The target was a bacterial phosphoglycolate phosphatase from Micromonosporaceae.

Target sequence: MVYDSQIAYSTIVFDFDGTLVDSAEIKKTAFMTALGAGVSVDPQECEKAYATHGTVNRTGLLALSFADIRGRPPEPAEHQALVDAYTAYFRRHMDEVVVFPGLPEFAARFADRRLMISSNAPRTEIVELCDKLSLSGYLSRIYGYPVSKEAALREILADYALDPAGLLYVGDRYEDGLVAEKVGVPFRRLDPGFHSTSASIVRSLGELADAIDRSAAGN

Starting minibinder: VRGLLEFVARVIREYGERAPLMGLDELERVVRRLDREVDEALERAEREVGEDEEERAALAAVKVIINFILQKLYTLVDEKAYERARRAQ

Predicted starting complex, target first:
């Protein structure tokens, strides 16, 4: 069956952190709190570790930062205590996570599309955040750890019998583009700090919406 | 697993010091190649390990190391892309 190009993307899948929500401050503070309580009282030492490892997941971030500061890997109990402290802080402060503007307007503009999340963050945290931030109503599915972004995208394609060209993945990092390429789906980078002239890079949900409309018109 | 560890050692040795010195286009070519080679090496390791618990634990540990290395390289690509965009304007 051949579908015409009237709908550019029937399904749009977003990364979460850095794309739909700004959790950077809360996550950094969770890290600083965990390290400050059990590893180093020197904030500059902790800041340097965060600058070096802050793009790694929480488990790796805490273990590598411990090793940088203490000169050895953490014992399993030490590592778990750091993860627990980070997680406890993050859960206590979930309602302080900033929602980037534009999702209600985006969802209204594309009411006939499926909107979903696929993130490396723990799925239970994403679901809880979406409930607390009143985002759940816009979303058809939420994927998170332990389901990888690649696995989630492949599952969506299979479940809805989609042509890969009909699924748009949106993320804020280079690696999101590599995931989309491996699966064979279109990718748009949503990155407000980027000054590129690339057509695949947008800086707001409003710009993303306009780009999607241009793709449908050009079909 | 031993072959996968040798691959990781080669990546660290060849690219650990050189990647920060590469231009964006070269770095992206290298990172894309490494990403594909990692996928292939992991598939091979998965087939070779089977259900041996010790071998599977070793494989899981190596996957963590590989993911760490790739994450640093992906971040470096983003940093260089941002710097190029800033210098252009």
């Amino acid at each position: 069956m051949v579908y015409d190009s009237q709908i550019a993307y029937s399904t749009i899948v977003f990364d979460f952190d850095g794309t739909l929500v700004d959790s950077a401050e809360i996550k950094k503070t969770a890290f600083m709190t965990a390290l400050g309580a059990g590893v180093s009282v020197d904030p500059q030492e902790c800041e340097k570790a965060y600058a070096t490892h802050g793009t790694v997941n929480r488990t790796g971030l805490l273990a590598l930062s411990f090793a940088d500061i203490r000169g050895r890997p953490p014992e399993p109990a030490e590592h778990q205590a750091l993860v627990d402290a980070y997680t406890a802080y993050f859960r206590r402060h979930m309602d302080e996570v900033v929602v980037f503007p534009g999702l209600p307007e985006f969802a209204a503009r594309f009411a006939d599309r499926r909107l979903m999340i696929s993130s490396n963050a723990p799925r239970t945290e994403i679901v809880e955040l979406c409930d607390k931030l009143s985002l759940s109503g816009y979303l058809s599915r939420i994927y998170g750890y332990p389901v990888s972004k690649e696995a989630a995208l492949r599952e969506i394609l299979a479940d809805y019998a989609l042509d890969p060209a009909g699924l748009l993945y949106v993320g804020d990092r280079y690696e999101d583009g590599l995931v989309a390429e491996k699966v064979g789906v279109p990718f748009r980078r949503l990155d407000p700090g980027f000054h590129s002239t690339s057509a695949s890079i947008v800086r707001s949900l409003g710009e993303l919406a306009d780009a999607i409309d241009r793709s449908a018109a050009g079909n | 697993v031993r072959g996968l560890l040798e691959f990781v050692a080669r990546v660290i040795r060849e690219y650990g010091e050189r990647a920060p010195l590469m231009g964006l286009d070269e770095l992206e070519r290298v990172v894309r190649r490494l990403d594909r080679e990692v996928d292939e090496a992991l598939e091979r390791a998965e087939r070779e390990v089977g259900e041996d618990e010790e071998e599977r634990a070793a494989l899981a540990a190596v996957k963590v190391i590989i993911n760490f290395i790739l994450q640093k390289l992906y971040t470096l690509v983003d940093e260089k892309a941002y710097e190029r965009a800033r210098r252009a304007q």

Nothing was measured in a lab, so every structure and outcome below is a computed prediction.

## Step 1: D39Q

Against the target, the D39Q variant was predicted to perform far worse than the starting design. D39, on the binder's second helix, had formed a salt bridge with K182 on a helix of the target. With glutamine there, no reliable bound structure emerged. An amide can hydrogen-bond to lysine but offers no opposite charge, so the loss of the ion pair was the likely cause. The starting design remained the current lead.

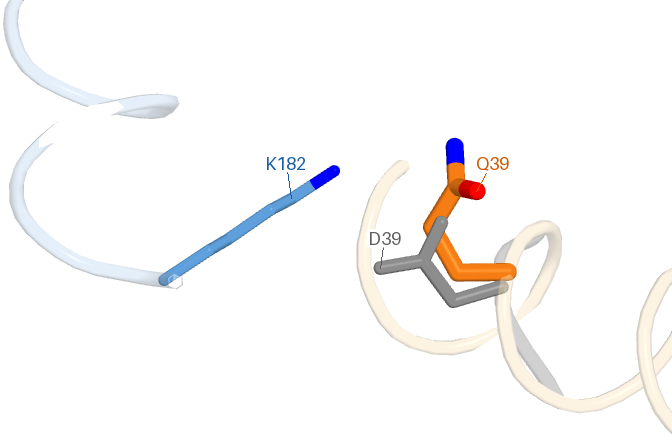
Binder substitution D39Q beside target K182, with the old side chain in gray, the new one in orange and the target in blue. Dashes in these pictures mark polar contacts in a single prediction; only those that persist from model to model count as bonds in the text.

## Step 2: F68E

F68E in the binder was expected to raise affinity for the target. On the binder's third helix, F68 had rested against target V56 and L64. Glutamate kept both contacts, and it also lay against target H53 and formed a hydrogen bond with it. Elsewhere, binder V64 came into contact with target L64, and binder K72 hydrogen-bonded to the backbone of target T52.

This patch of the target was partly nonpolar and partly polar. Glutamate probably suited it because its methylene groups could cover the nonpolar part while its carboxylate engaged the histidine. The F68E variant became the current lead.

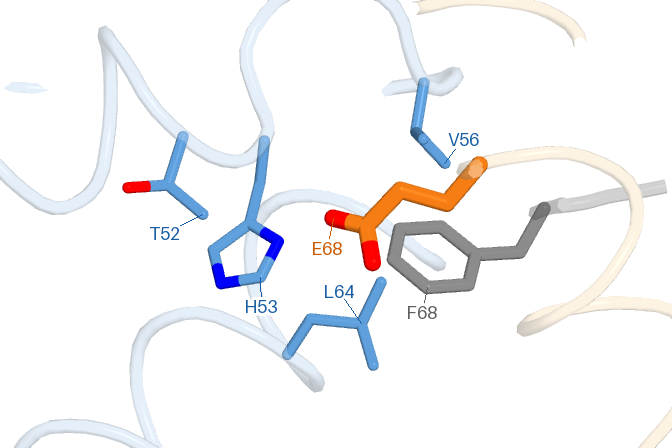
Binder substitution F68E with target T52, H53, V56 and L64.

## Step 3: D35P

My reading of the prediction was that D35P greatly weakened binding. D35, on the second helix, had touched target L178 and shared target K182 with D39 through a salt bridge of its own. The proline variant could not be placed on the target with confidence. Proline removes the charge, and it also lacks the backbone NH needed in the middle of a helix. Either defect could have been responsible, and the substitution was dropped.

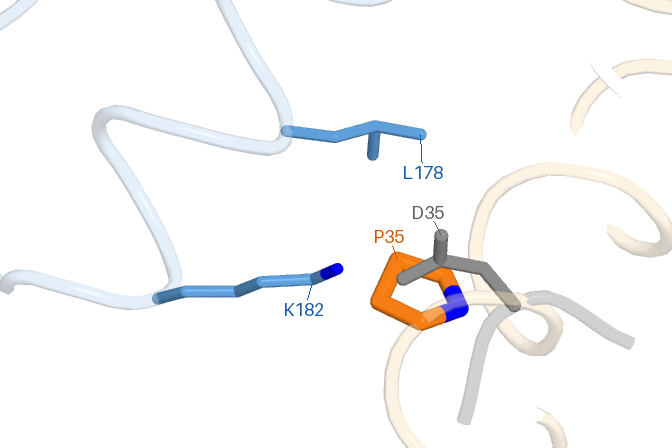
Binder substitution D35P with target L178 and K182.

## Step 4: Q71N+D78S

The Q71N+D78S variant was computed to perform far worse than the current lead. Both positions lay on the third helix. Q71 had contacted target T55 and hydrogen-bonded to target R173 and E175. D78 had leaned on target Y174, hydrogen-bonded to its backbone and formed a salt bridge with target R189.

The variant gave no dependable complex. Both substitutions shortened a side chain, and D78S also removed a charge, so this polar network may have been out of reach. Because they came together, neither could be blamed individually, and neither was kept.

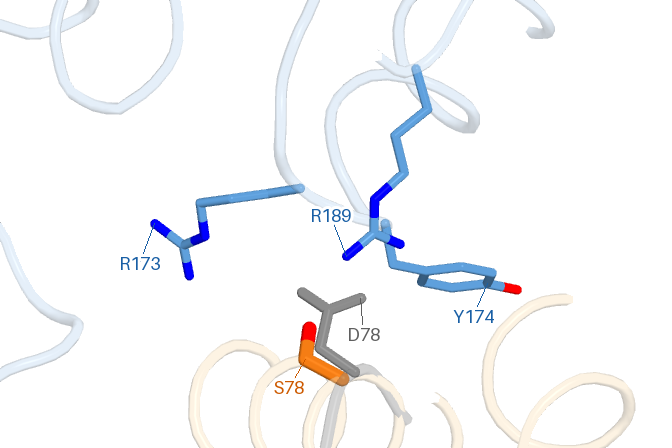
Binder substitution D78S with target R173, Y174 and R189.

## Step 5: A81R

A81R was expected to lower affinity sharply. In the current lead, A81 on the binder's third helix only grazed F194 in a target loop, and with arginine the binding arrangement became uncertain. So slight a contact could hardly explain the loss. More plausibly, the long, positive side chain crowded the interface or was repelled by nearby target R189. Alanine stayed.

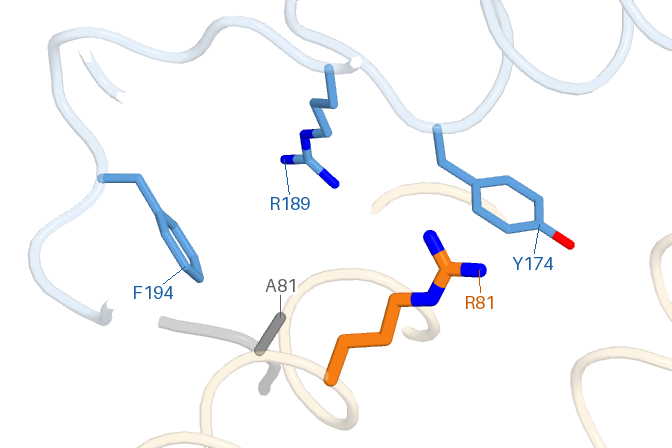
Binder substitution A81R with target Y174, R189 and F194.

## Step 6: E28N

I took the prediction to mean that E28N weakened binding severely. E28, on the binder's second helix, had lain against target Y174 without forming a salt bridge. No convincing complex was found for the variant. Asparagine is shorter and less favorable in a helix, so it may have covered the tyrosine poorly or loosened the helix itself. The current lead was unchanged.

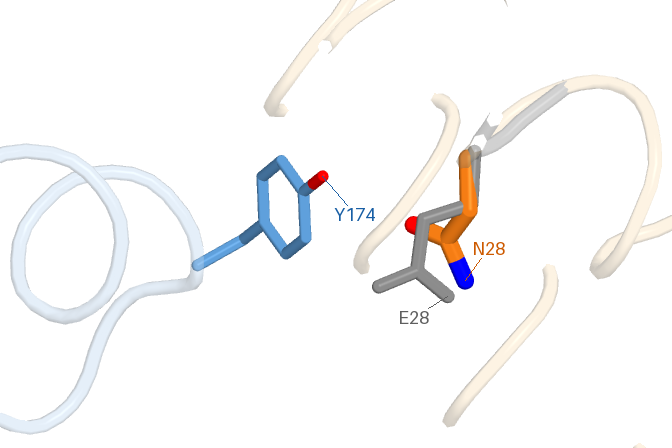
Binder substitution E28N beside target Y174.

## Step 7: R86V

Against the target, the R86V variant was predicted to fare much worse than the current lead. R86, near the end of the binder's third helix, had made no consistent contact with the target, yet the valine variant had no trustworthy bound structure. The contacts did not explain this result, although valine's modest helix propensity may have played a part. Arginine was retained.

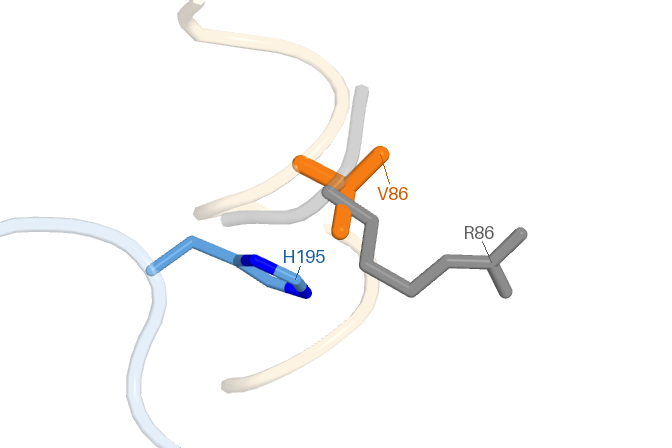
Binder substitution R86V with target H195.

## Step 8: Y82H

Y82H in the binder was expected to reduce affinity substantially. Y82, on the third helix, had rested on target F194, and the histidine variant could not be positioned reliably. Histidine is also aromatic, so a ring alone was evidently not enough. Its shorter side chain may have reached too little of the target loop. The substitution was not carried forward.

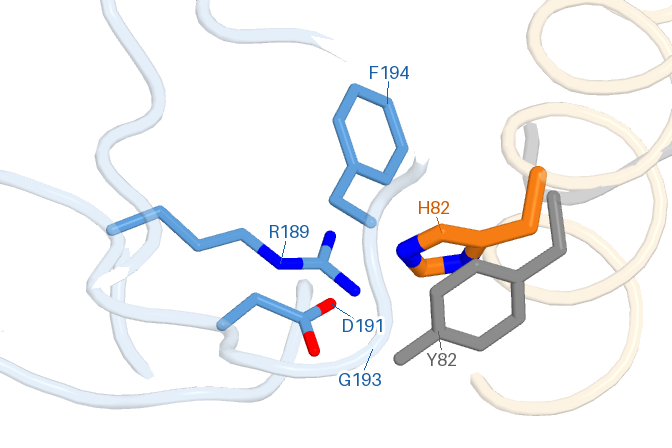
Binder substitution Y82H with target R189, D191, G193 and F194.

## Step 9: E68R

My inference from the prediction was that E68R weakened binding drastically. Binder E68 had hydrogen-bonded to target H53 while touching H53, V56 and L64. With arginine, the way the two proteins met was left unresolved. Arginine reverses the charge, adds length and cannot accept a hydrogen bond through its side chain. Since neutral phenylalanine had been tolerated, the site probably disfavored a long, positive residue rather than strictly requiring an acid. E68 stayed.

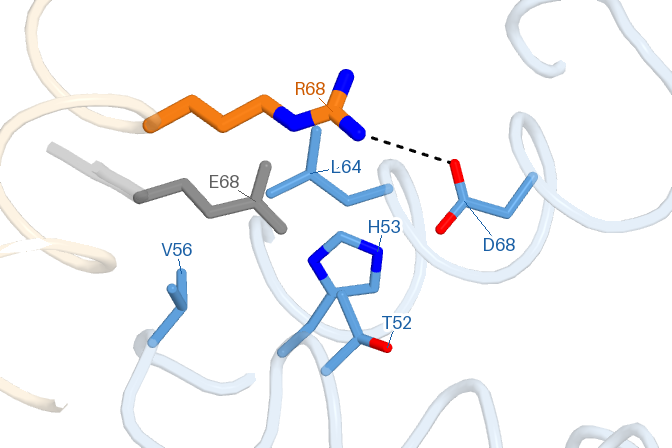
Binder substitution E68R with target T52, H53, V56, L64 and D68.

## Step 10: E28K+V64I

The E28K+V64I variant was predicted to outperform the current lead. On the binder's second helix, K28 kept the contact that glutamate had made with target Y174 and added a backbone hydrogen bond to it. On the third helix, I64 touched target L64, as valine had. Binder V31 also settled against Y174, and binder R32 now lay against target E181, its salt-bridge partner.

Lysine and glutamate have opposite charges but are both longer and better helix formers than asparagine, which suggested that those traits mattered more than charge at position 28. Isoleucine's extra carbon may have improved the fit against leucine. The gain could not be assigned to either substitution alone, and both entered the current lead.

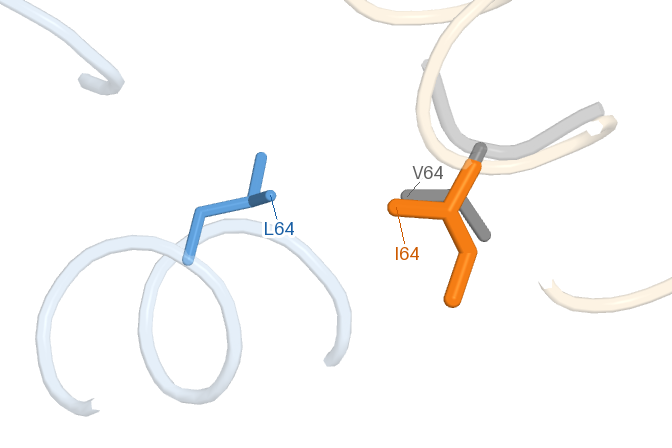
Binder substitution V64I beside target L64.

## Step 11: R32Q

R32Q was expected to lower affinity for the target. R32, on the binder's second helix, had contacted target L178 and E181 and formed a salt bridge with the latter. Glutamine still touched L178 but held E181 only by a hydrogen bond. Farther away, binder K72 lost its bond to the backbone of target T52. A neutral hydrogen bond appeared to be an incomplete replacement for the ion pair, and R32 was kept.

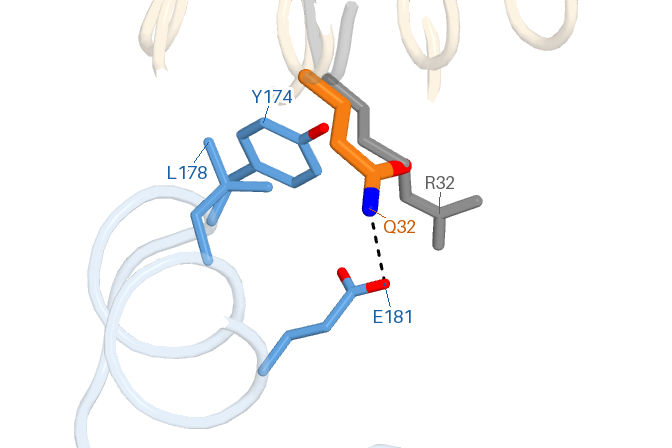
Binder substitution R32Q with target Y174, L178 and E181.

## Step 12: R32T

I read the prediction as showing that R32T weakened binding greatly. Threonine kept the contact with target L178 and hydrogen-bonded to target Y174, but no longer engaged E181 at all. Binder V31 lost its contact with Y174, and the bond from binder K72 to target T52 again disappeared.

The three residues tried here formed a series: arginine paired with E181, glutamine only hydrogen-bonded to it, and threonine missed it. The predictions fell in the same order, suggesting that both charge and reach counted. The current lead kept arginine.

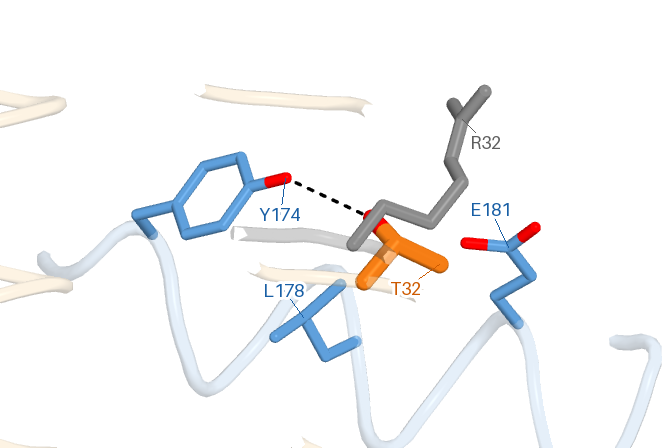
Binder substitution R32T with target Y174, L178 and E181.

## Step 13: D35Q

Against the target, the D35Q variant was computed to do far worse than the current lead. Binder D35 had again been touching target L178 and pairing with K182, and its replacement left no credible bound arrangement. Unlike proline, glutamine sits comfortably in a helix, so this was a cleaner test of the side chain. Both replacements removed the negative charge, which pointed to the salt bridge as the important feature. D35 stayed.

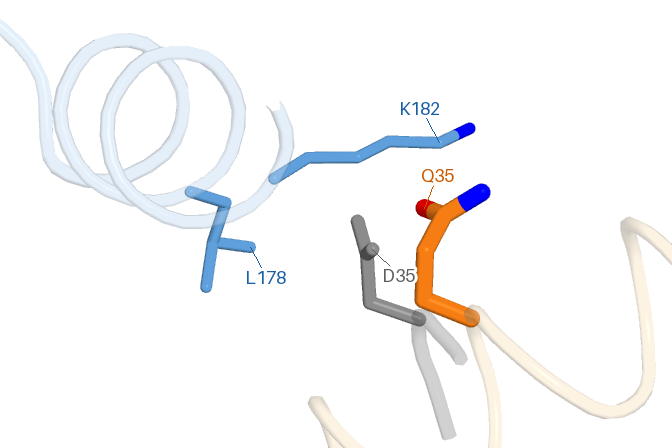
Binder substitution D35Q with target L178 and K182.

## Step 14: Y82R

Y82R in the binder was expected to increase affinity. In the current lead, Y82 had rested on target F194 and H195. Arginine gave up H195, kept F194 and formed a salt bridge with target D191, although it also came close to the like charge of target R189. Other binder residues gained contacts: D78 formed a salt bridge with target R173, R86 met F194, and Q89 hydrogen-bonded to the backbone of target T197.

Arginine probably succeeded where histidine had not because it was long enough to lie along F194 and bring a positive charge to D191. The gains apparently outweighed any repulsion from R189, and the variant became the current lead.

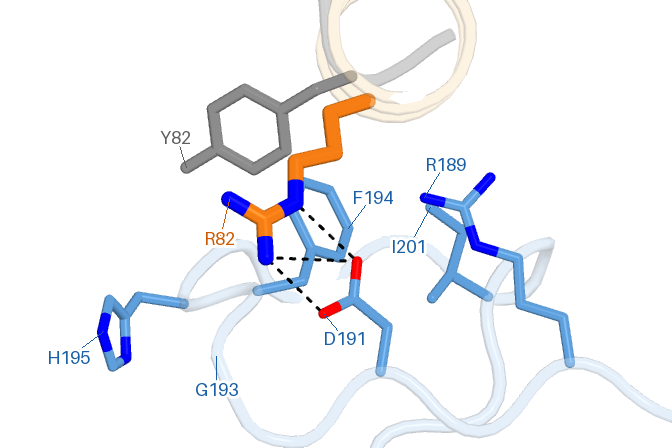
Binder substitution Y82R with target R189, D191, G193, F194, H195 and I201.

## Step 15: A85V

My conclusion from the prediction was that A85V weakened binding. A85, late in the binder's third helix, had nestled against target F194 and I201. Valine lost both contacts and touched target S198 instead. Binder R86 also lost F194, while binder D39 ended up near the like charge of target E150. The branched side chain was probably too bulky for this spot and shifted the binder's seating. Alanine was kept.

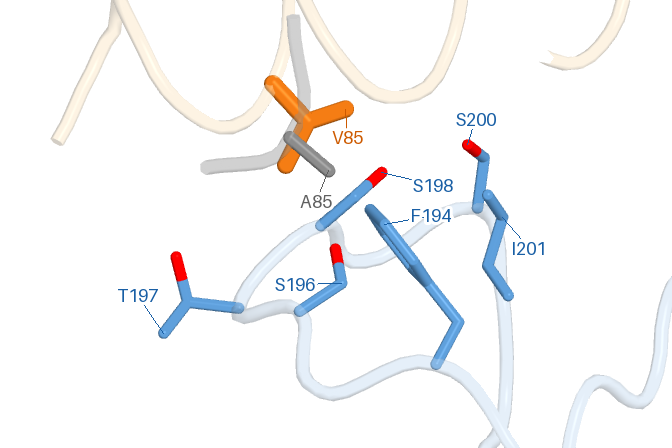
Binder substitution A85V with target F194, S198 and I201.

## What the target wanted

The best design was the lead from step 14, carrying E28K+V64I+F68E+Y82R. It was predicted to bind far better than the starting design, with a confidently modelled interface.

Final sequence: VRGLLEFVARVIREYGERAPLMGLDELKRVVRRLDREVDEALERAEREVGEDEEERAALAAVKIIINEILQKLYTLVDEKARERARRAQ

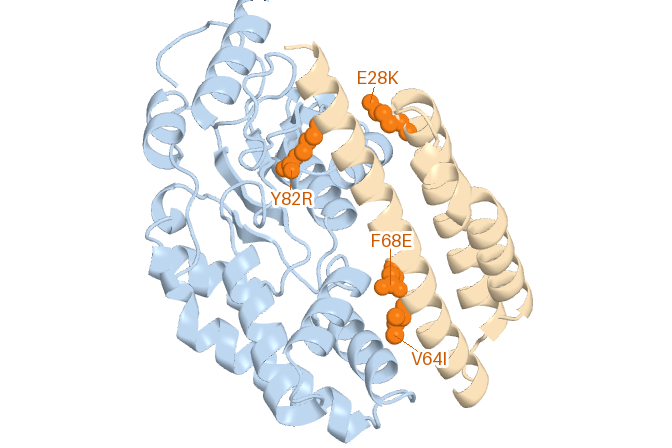
The final complex, with the target in pale blue, the binder in pale orange and the side chains that differ from the start as orange spheres.

On the binder's second helix, the predictions favored charges complementary to the target: arginine at 32 for E181, and aspartate at 35 and 39 for K182. They also favored a long side chain at 28, which joined V31 against target Y174.

On the third helix, they favored glutamate at 68 for the patch around target H53, with a nonpolar residue at 64 against target L64. Binder Q71, T75 and D78 formed a polar network around target R173, Y174 and E175, while binder Y74 and V77 added packing, though none of these five was tested alone. Near target F194, the preference was for alanine at 81 and 85 and arginine at 82, within reach of target D191. Arginine was also preferred to valine at 86.

The predictions argued against neutralizing the second helix's salt bridges or putting proline in that helix. They also disfavored shorter side chains at 28 or 82, shortening 71 and 78 together, arginine at 68, and extra bulk at 81 or 85.